The target is a conjugal transfer protein from the Bacillus cereus group, possibly a single domain of it: MSLEQAQEFINSYLAAGIATFNNRDIKYVKTFIEPNSAELKNISDYLVTLEKKGIKEDLIGADVLNVSKVSENVYNINVFSKYNISFNNGETKRFQSYNVVYQVVQKNNSILLRKNVKEDLVEKRDL

The starting binder is a nanobody of 117 residues: DVQLVESGGGVVQPGGSLRLSCVASGYAVEDLVMGWYRQAPGKEREKVAHILKFGITVYADSAKGRFTISRDESKNTVYLQMNSLRPEDTAAYYCRAYNLNTFKPYWGQGTLVTVSS

Backbone model:
């Protein structure tokens, strides 16, 4: 898996995730994720929290920093990503950035997210 | 194999509007990452907007609020509606299709947009 291939997957995956979060509908991201994974359940549970707190997210950008092979057909993708997040239906706004390591499985020229290996908050500041 | 044909470019005055069209063949546009890029004279090609499965849209900052990407699946066509055009929007505009399953990009020939008084 090349950096370019990983970047295209990450761009599409994160955009679908934002659509999932902002519309409270897992359909947008579901096809990017391994079936019957714990990550699908984690996202579904999170949608309840997002609705209760009136949270919306805007992806500013995401850069794939590196790709490492874990095993046959399994890769870790290290990503730096930046978001604007609003709370209480827009009353409060915040910038946040993260380093996240995504584990993906490549099968039959398809890439599916398996899990988030690591998620580190890099910066948080009120807007 | 995906073929892309752009149209709708032209010369307009500042504040004007244009709609670019990209007709695809060889693959359904709803199953590809479809997008518009532009290249101004002396500059690198840059993303403008793209549209994913389920109608998910992403815009560059320079396009937000002025440009709208859309898709007509019955015509296998993607559009870029450009409003409130400015001289800095002058560029060759390219349709791009990307297949996430094969990792193959496809490019159209480009259509020229000139914004001048």
């Amino acid at each position: 898996m090349s950096l370019e291939q990983a970047q295209e997957f990450i761009n599409s995956y994160l955009a679908a995730g934002i659509a999932t979060f902002n519309n409270r509908d897992i359909k947008y991201v579901k096809t990017f994720i391994e079936p019957n994974s714990a990550e699908l359940k984690n996202i579904s549970d999170y949608l309840v929290t997002l609705e209760k707190k009136g949270i919306k997210e805007d992806l500013i950008g995401a850069d794939v920093l590196n790709v490492s092979k874990v095993s046959e057909n399994v890769y870790n993708i290290n990503v730096f990503s930046k978001y604007n997040i609003s709370f209480n239906n827009g009353e409060t706004k915040r910038f946040q950035s993260y380093n996240v390591v995504y584990q993906v499985v490549q099968k039959n020229n398809s890439i599916l997210l398996r899990k988030n290996v690591k998620e580190d908050l890099v910066e948080k500041r009120d807007l | 194999d995906v073929q892309l044909v752009e149209s709708g470019g032209g010369v307009v005055q500042p504040g004007g509007s244009l709609r670019l069209s990209c007709v695809a063949s060889g693959y359904a546009v709803e199953d590809l990452v479809m997008g518009w890029y532009r290249q101004a004279p002396g500059k690198e090609r840059e993303k403008v907007a793209h549209i994913l499965k389920f109608g998910i849209t992403v815009y560059a900052d320079s396009a937000k609020g002025r440009f709208t990407i859309s898709r007509d699946e019955s015509k296998n066509t993607v559009y870029l509606q450009m409003n409130s055009l400015r001289p800095e929007d002058t560029a060759a505009y390219y349709c791009r299709a990307y297949n996430l399953n094969t990792f193959k990009p496809y490019w159209g020939q480009g259509t020229l947009v000139t914004v001048s008084s």

The site is mostly helical, taking in the target's Gln5, Glu8, Ser12, Ala15, Ala16, Ala19, Tyr28 and Phe32, with a second patch running from Gln106 to Ile111. The nanobody, numbered sequentially rather than by an antibody scheme, meets it with two loops. In CDR2, Leu52 rests against the target's Ser12, Phe54 against Tyr28, and Ile56 against Tyr28 and the three alanines. In CDR3, Arg96 forms a salt bridge with the target's Glu8, which Tyr98 and Leu100 also touch. The binder's Asn101 hydrogen-bonds to Ser110, and its Phe103 lies against Gln5 and Ile111.

Every structure and binding effect here is computed, not measured. Each design is made from the running best and compared with it, beginning with the starting nanobody.

What does Tyr98→Trp do in the binder's CDR3? It is predicted to destabilize the complex severely. The tyrosine lies against the target's Glu8, whereas the tryptophan design cannot be placed reliably on the target. Tryptophan is still aromatic, but it is bulkier and has no hydroxyl, and either difference could matter here.

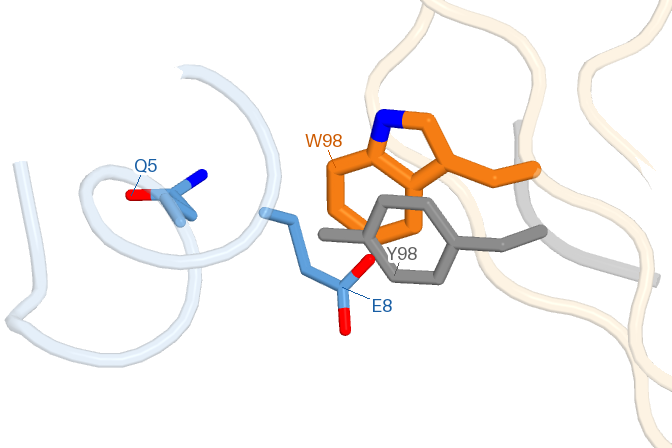
Tyr98→Trp near the target's Gln5 and Glu8, with the old side chain in gray, the new one in orange and target residues in blue. The close-ups each come from a single predicted structure, whose polar contacts are dashed; the text goes by what most predictions agree on, which may be fewer bonds.

How does the binder fare with Leu52→Ile, Phe54→Tyr and Phe103→Gln together? Predicted binding is greatly improved, and this design becomes the running best, carrying all three changes forward. Positions 52 and 54 keep their target partners, Ser12 and Tyr28. At 103, glutamine retains the contact with the target's Gln5, gives up Ile111, and reaches Asn109, hydrogen-bonding to its backbone. An amide can satisfy an exposed backbone group as a phenyl ring cannot, but this design alone cannot apportion the credit.

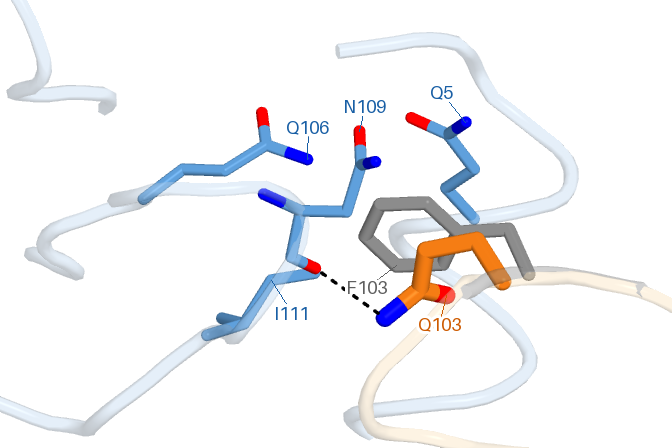
Phe103→Gln with the target's Gln5, Gln106, Asn109 and Ile111.

What happens with Tyr54→Lys, Arg96→Glu and Tyr98→Ala combined? The design comes out far behind in the prediction, with no dependable binding arrangement. It removes the rings that lie against the target's Tyr28 and Glu8, and replaces Glu8's salt-bridge partner with a like charge. Any of these could be costly, and their effects cannot be separated here.

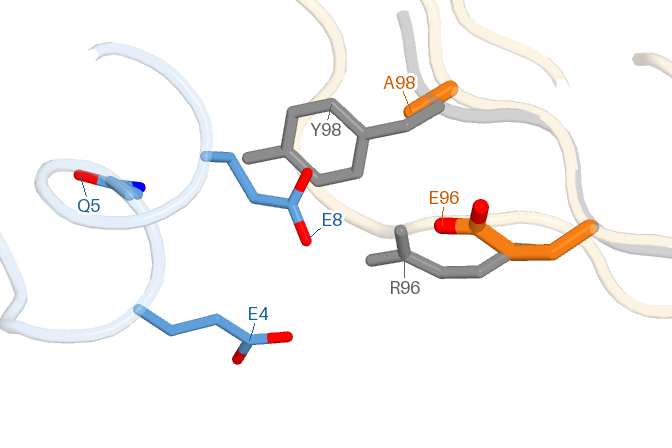
Arg96→Glu and Tyr98→Ala, overlaid on the earlier design's pose, near the target's Glu4, Gln5 and Glu8.

What is the effect of Val58→Thr in CDR2? Computed binding goes up, and Thr58 joins the running best. Both side chains only graze the target's Ala15, so the contacts do not explain the gain. Threonine has much the same shape as valine, with a hydroxyl in place of one methyl, which may suit a position at the rim of the interface.

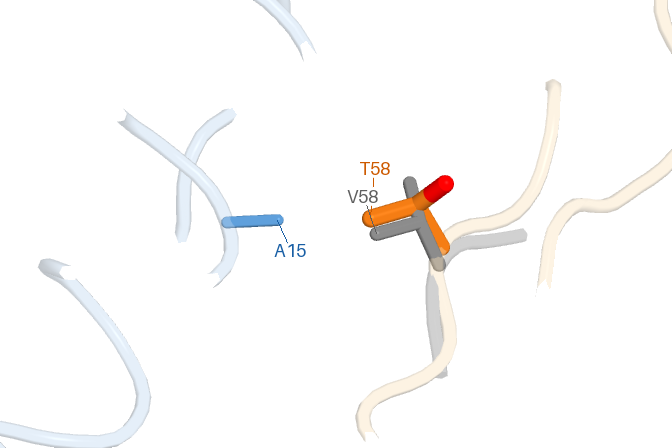
Val58→Thr beside the target's Ala15.

Where does Tyr54→His leave the design? Predicted binding is weaker, so tyrosine stays. Histidine still lies against the target's Tyr28 and adds a hydrogen bond to the backbone of Lys27. In CDR3, the binder's Asn101 settles against Asn109 and Ser110, while its Gln103 gains contact with Ile111 but loses the hydrogen bond to the Asn109 backbone. That loss, or a smaller and more polar ring against Tyr28, may outweigh the additions. New contacts do not guarantee a better prediction.

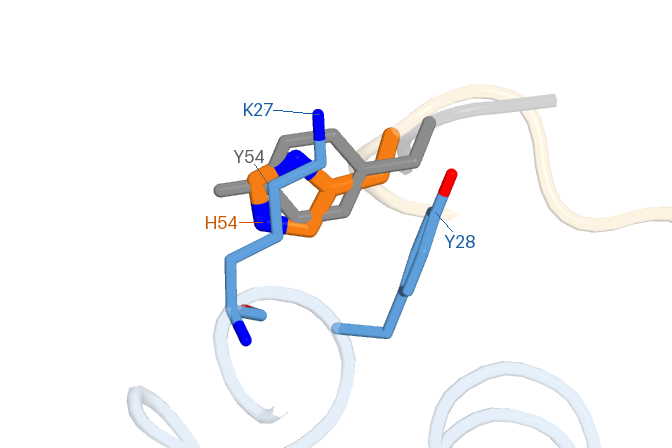
Tyr54→His with the target's Lys27 and Tyr28.

How does Tyr98→Ser affect the complex? Computed binding goes down sharply, and the change is dropped. The ring's contact with the target's Glu8 gives way to an uncertain placement of the whole binder. Serine keeps a hydroxyl, but holds it close to the backbone, so it probably supplies neither the reach nor the surface of tyrosine.

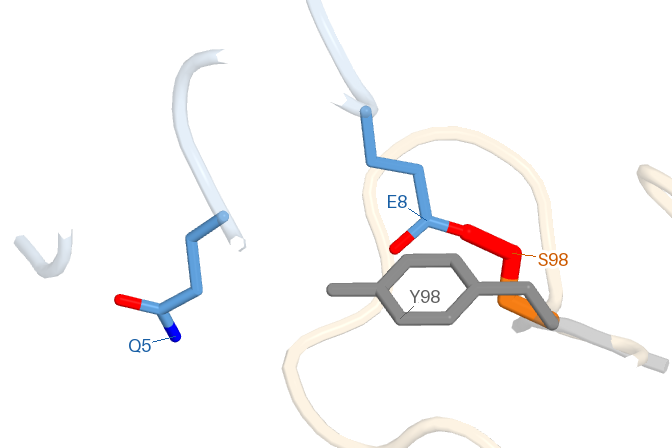
Tyr98→Ser near the target's Gln5 and Glu8.

What follows from Arg96→Leu in CDR3? Predicted binding is greatly reduced, and arginine is retained. Leucine has no charge with which to continue the salt bridge to the target's Glu8, and no reliable complex emerges. The result suggests that this ion pair helps to hold the nanobody in place.

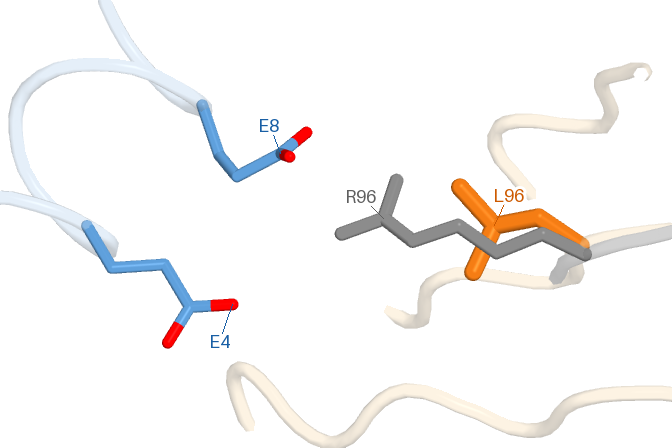
Arg96→Leu, overlaid on the earlier design's pose, near the target's Glu4 and Glu8.

What about Leu100→Arg, further along the same loop? It comes out well behind in the prediction and is not kept. In the running best, Leu100 sits against the target's Phe32, and arginine touches the same residue, so the contacts alone do not account for the drop. A likely explanation is that a long, charged side chain fits this partly hydrophobic spot less well than compact leucine, even with the target's Glu8 nearby.

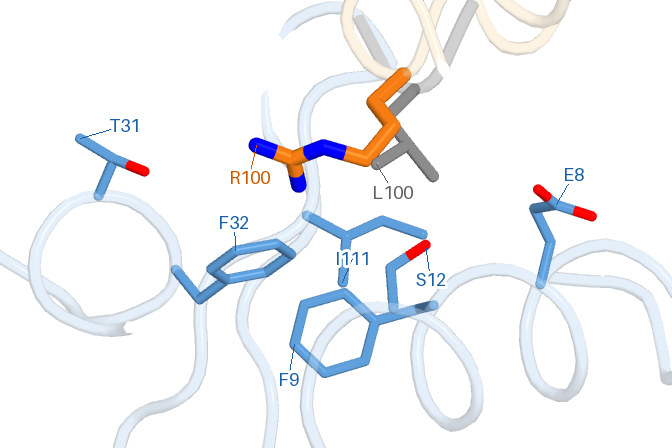
Leu100→Arg among the target's Glu8, Phe9, Ser12, Thr31, Phe32 and Ile111.

How do Ile52→Val, Arg96→Lys and Leu100→Phe work as a set? They are predicted to destabilize the complex greatly, and none is carried forward. The original residues meet the target's Ser12, Glu8 and Phe32, respectively, while the new design has no trustworthy placement. Each change preserves a chemical class but alters shape: valine is smaller, lysine lacks arginine's broad guanidinium group, and phenylalanine is bulkier. No single one can be blamed.

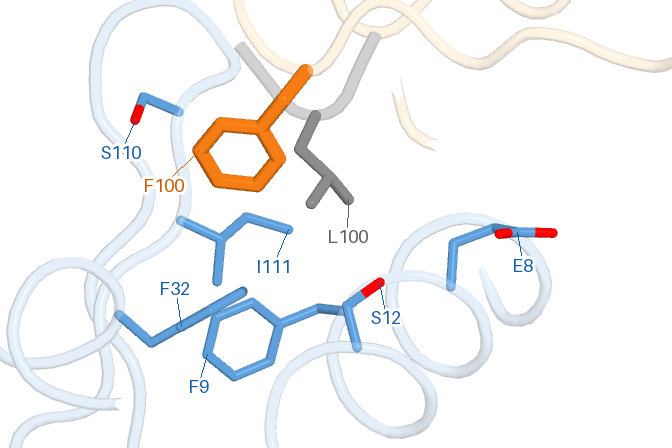
Leu100→Phe, overlaid on the earlier design's pose, with target residues including Glu8, Phe9, Phe32 and Ile111.

What does the binder's Asn101→Trp bring? Predicted binding is much weaker, so asparagine remains. In the running best it only brushes the target's Asn108, Asn109 and Ser110, whereas tryptophan presses against Ser110. Closer contact is not necessarily favorable contact, and a large hydrophobic ring may be a poor match for this polar stretch.

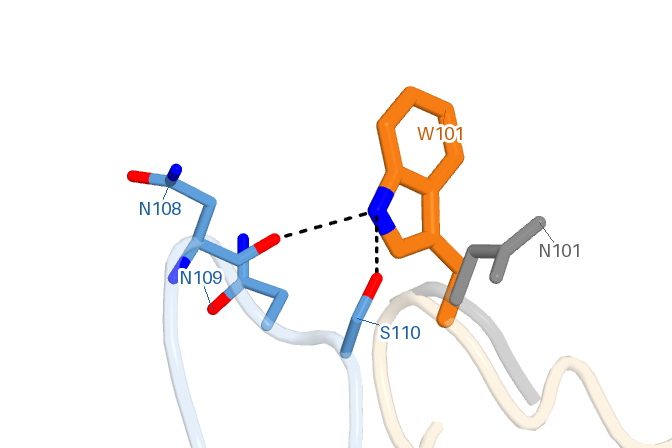
Asn101→Trp beside the target's Asn108, Asn109 and Ser110.

How does the design respond to Arg96→Phe? Computed binding falls steeply, and the change is set aside. Phenylalanine cannot form arginine's salt bridge with the target's Glu8, and the binder's position becomes uncertain. As with leucine, hydrophobic bulk appears to be no substitute for the charged group.

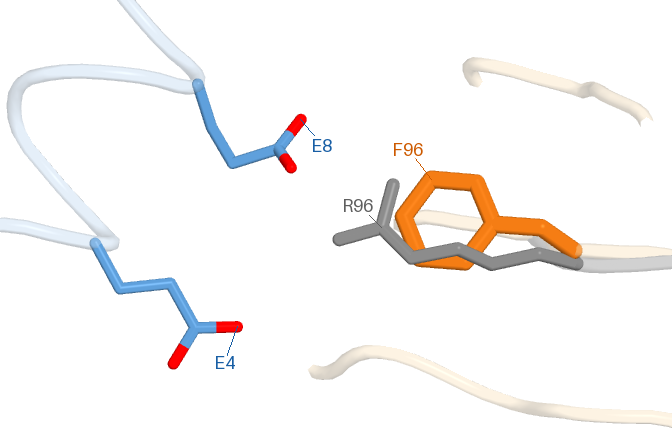
Arg96→Phe, overlaid on the earlier design's pose, near the target's Glu4 and Glu8.

What comes of Ile52→Leu, which restores the starting residue? Predicted binding is essentially unchanged, and the running best keeps isoleucine. Both isomers rest against the target's Ser12, so the position of the branch seems to matter little. This also suggests that Leu52→Ile contributed little to the earlier three-change gain.

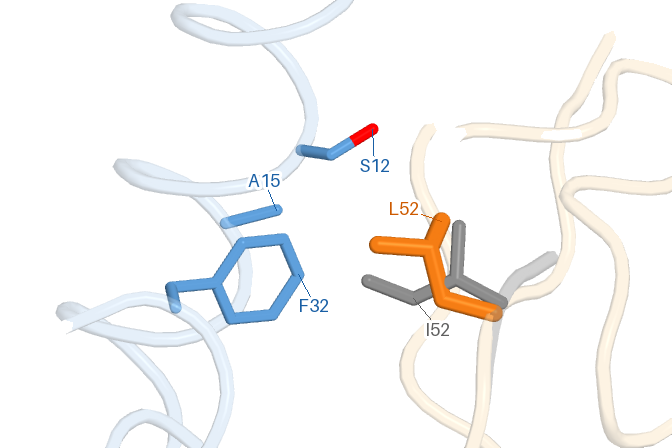
Ile52→Leu with the target's Ser12, Ala15 and Phe32.

What is the result of Tyr98→Leu? The design falls far behind in the prediction, and tyrosine stays. Where the aromatic ring lies against the target's Glu8, leucine yields no well-defined complex. A medium-sized hydrophobic side chain apparently cannot stand in for a flat ring with a polar tip.

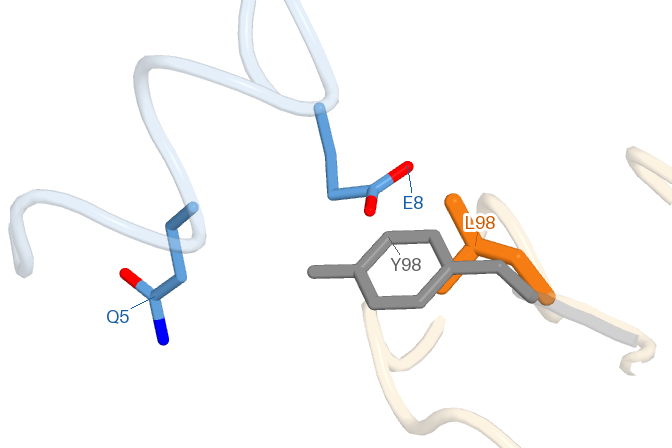
Tyr98→Leu, overlaid on the earlier design's pose, near the target's Gln5 and Glu8.

What does Tyr54→Phe, another return to a starting residue, do? The two designs come out about level in the prediction, and Tyr54 is retained. Either ring lies against the target's Tyr28, so the hydroxyl seems dispensable. With the reversals at 52 and 54 each making little difference, Phe103→Gln is the likeliest source of the three-change gain, although it is not tested alone.

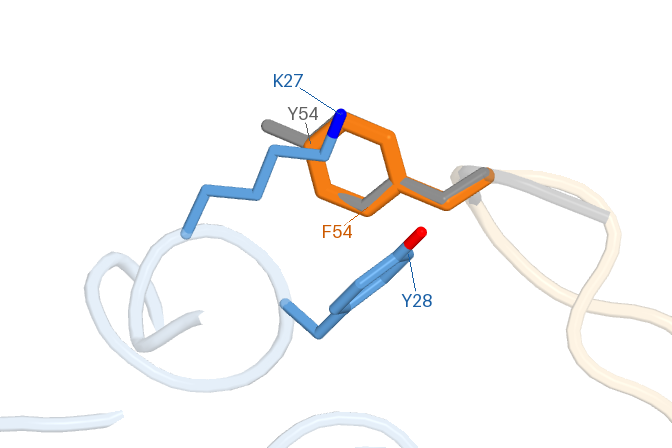
Tyr54→Phe with the target's Lys27 and Tyr28.

How does Tyr98→Asn turn out? Predicted binding is sharply reduced, and the change is not adopted. The tyrosine's contact with the target's Glu8 is again replaced by an unreliable placement. Asparagine can make hydrogen bonds, but it is much shorter, and polarity without the ring appears insufficient.

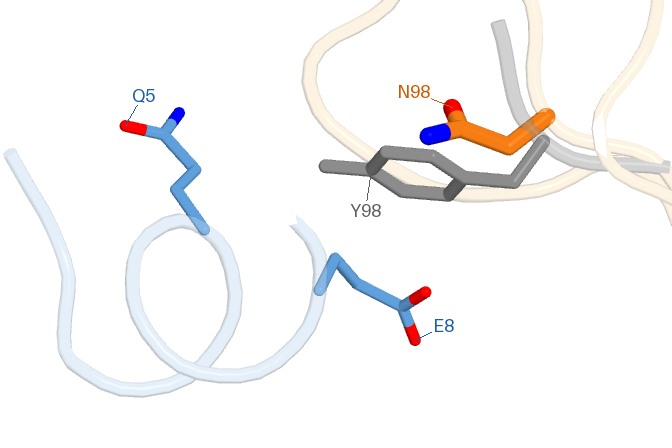
Tyr98→Asn, overlaid on the earlier design's pose, near the target's Gln5 and Glu8.

What happens with Tyr98→Phe? It is predicted to destabilize the complex substantially, leaving the running best as it is. Phenylalanine still lies against the target's Glu8, so the contacts do not show what is lost. The only chemical difference is the hydroxyl, which may provide a polar interaction or suit the polar surroundings. Removing the same group makes little difference at the binder's position 54, so its value depends on where it sits.

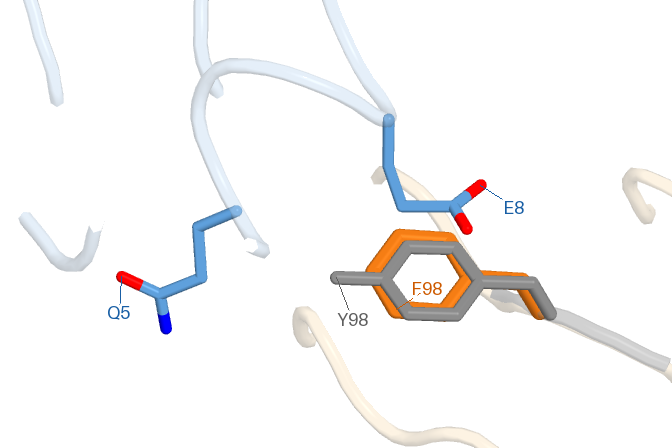
Tyr98→Phe near the target's Gln5 and Glu8.

What does Arg96→Glu do on its own? Computed binding goes down by a wide margin, and arginine stays. The salt-bridge partner of the target's Glu8 becomes a carboxylate that would be expected to repel it, and no convincing complex forms in the prediction. This change alone could account for the earlier combination that contained it, though its companions may also have done harm.

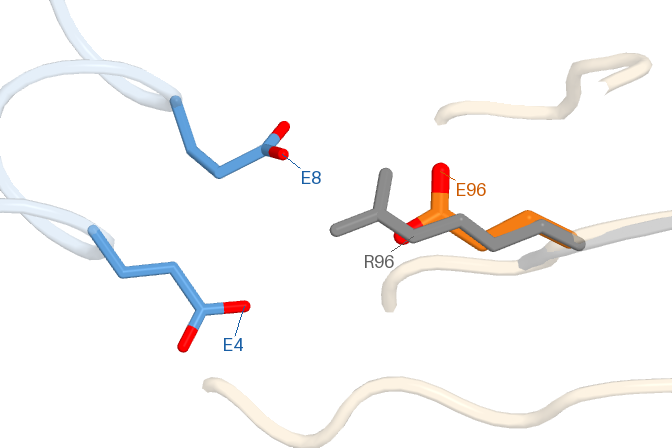
Arg96→Glu, overlaid on the earlier design's pose, near the target's Glu4 and Glu8.

How does Ile56→Val in CDR2 fare? Predicted binding is stronger, and the design becomes the running best. Isoleucine touches the target's Ala15, Ala16, Ala19 and Tyr28, and valine, one carbon shorter, keeps all but Ala16. Losing a contact does not itself explain a gain, but the smaller side chain may sit more comfortably against this alanine-rich helix.

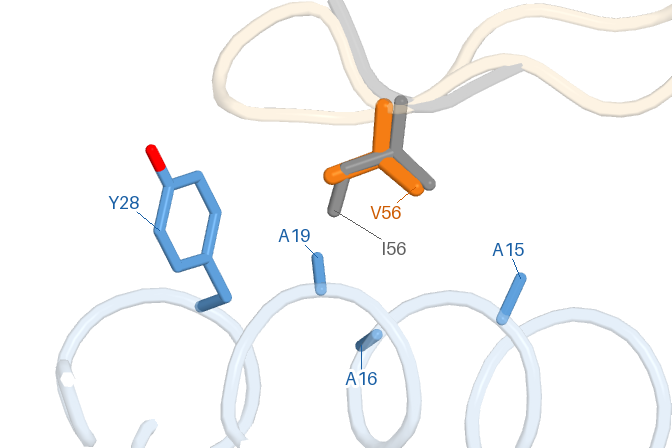
Ile56→Val with the target's Ala15, Ala16, Ala19 and Tyr28.

The best design overall carries Leu52→Ile, Phe54→Tyr, Ile56→Val, Val58→Thr and Phe103→Gln. Its predicted binding is far stronger than that of the starting nanobody, and its interface is modelled with confidence. Its sequence is: DVQLVESGGGVVQPGGSLRLSCVASGYAVEDLVMGWYRQAPGKEREKVAHIIKYGVTTYADSAKGRFTISRDESKNTVYLQMNSLRPEDTAAYYCRAYNLNTQKPYWGQGTLVTVSS

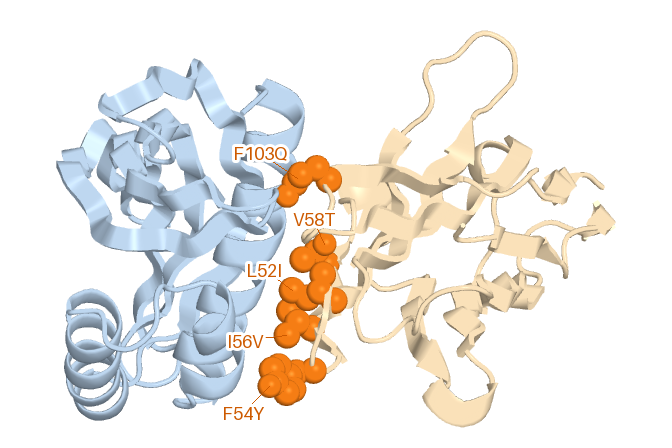
The whole final complex, with the target in pale blue, the binder in pale orange and the side chains that differ from the start as orange spheres.

Against this target, the predictions favor a binder organized around the target's Glu8, with arginine at 96 making the salt bridge and tyrosine at 98 lying alongside. Every replacement tried at either position comes out far behind, even phenylalanine at 98. They also favor keeping leucine at 100, which meets the target's Glu8 in the final model and Phe32 in an earlier one. Toward the target's polar loop, they favor amides: asparagine at 101, hydrogen-bonded to Ser110 in the final model, and probably glutamine at 103, hydrogen-bonded to the Asn109 backbone.

In CDR2, the predictions favor isoleucine or leucine at 52 against the target's Ser12, tyrosine or phenylalanine at 54 against Tyr28, a compact valine at 56 against Ala15, Ala19 and Tyr28, and threonine over valine at 58. They argue against removing or reversing the charge at 96, altering the tyrosine at 98, and introducing arginine at 100, tryptophan at 101 or histidine at 54.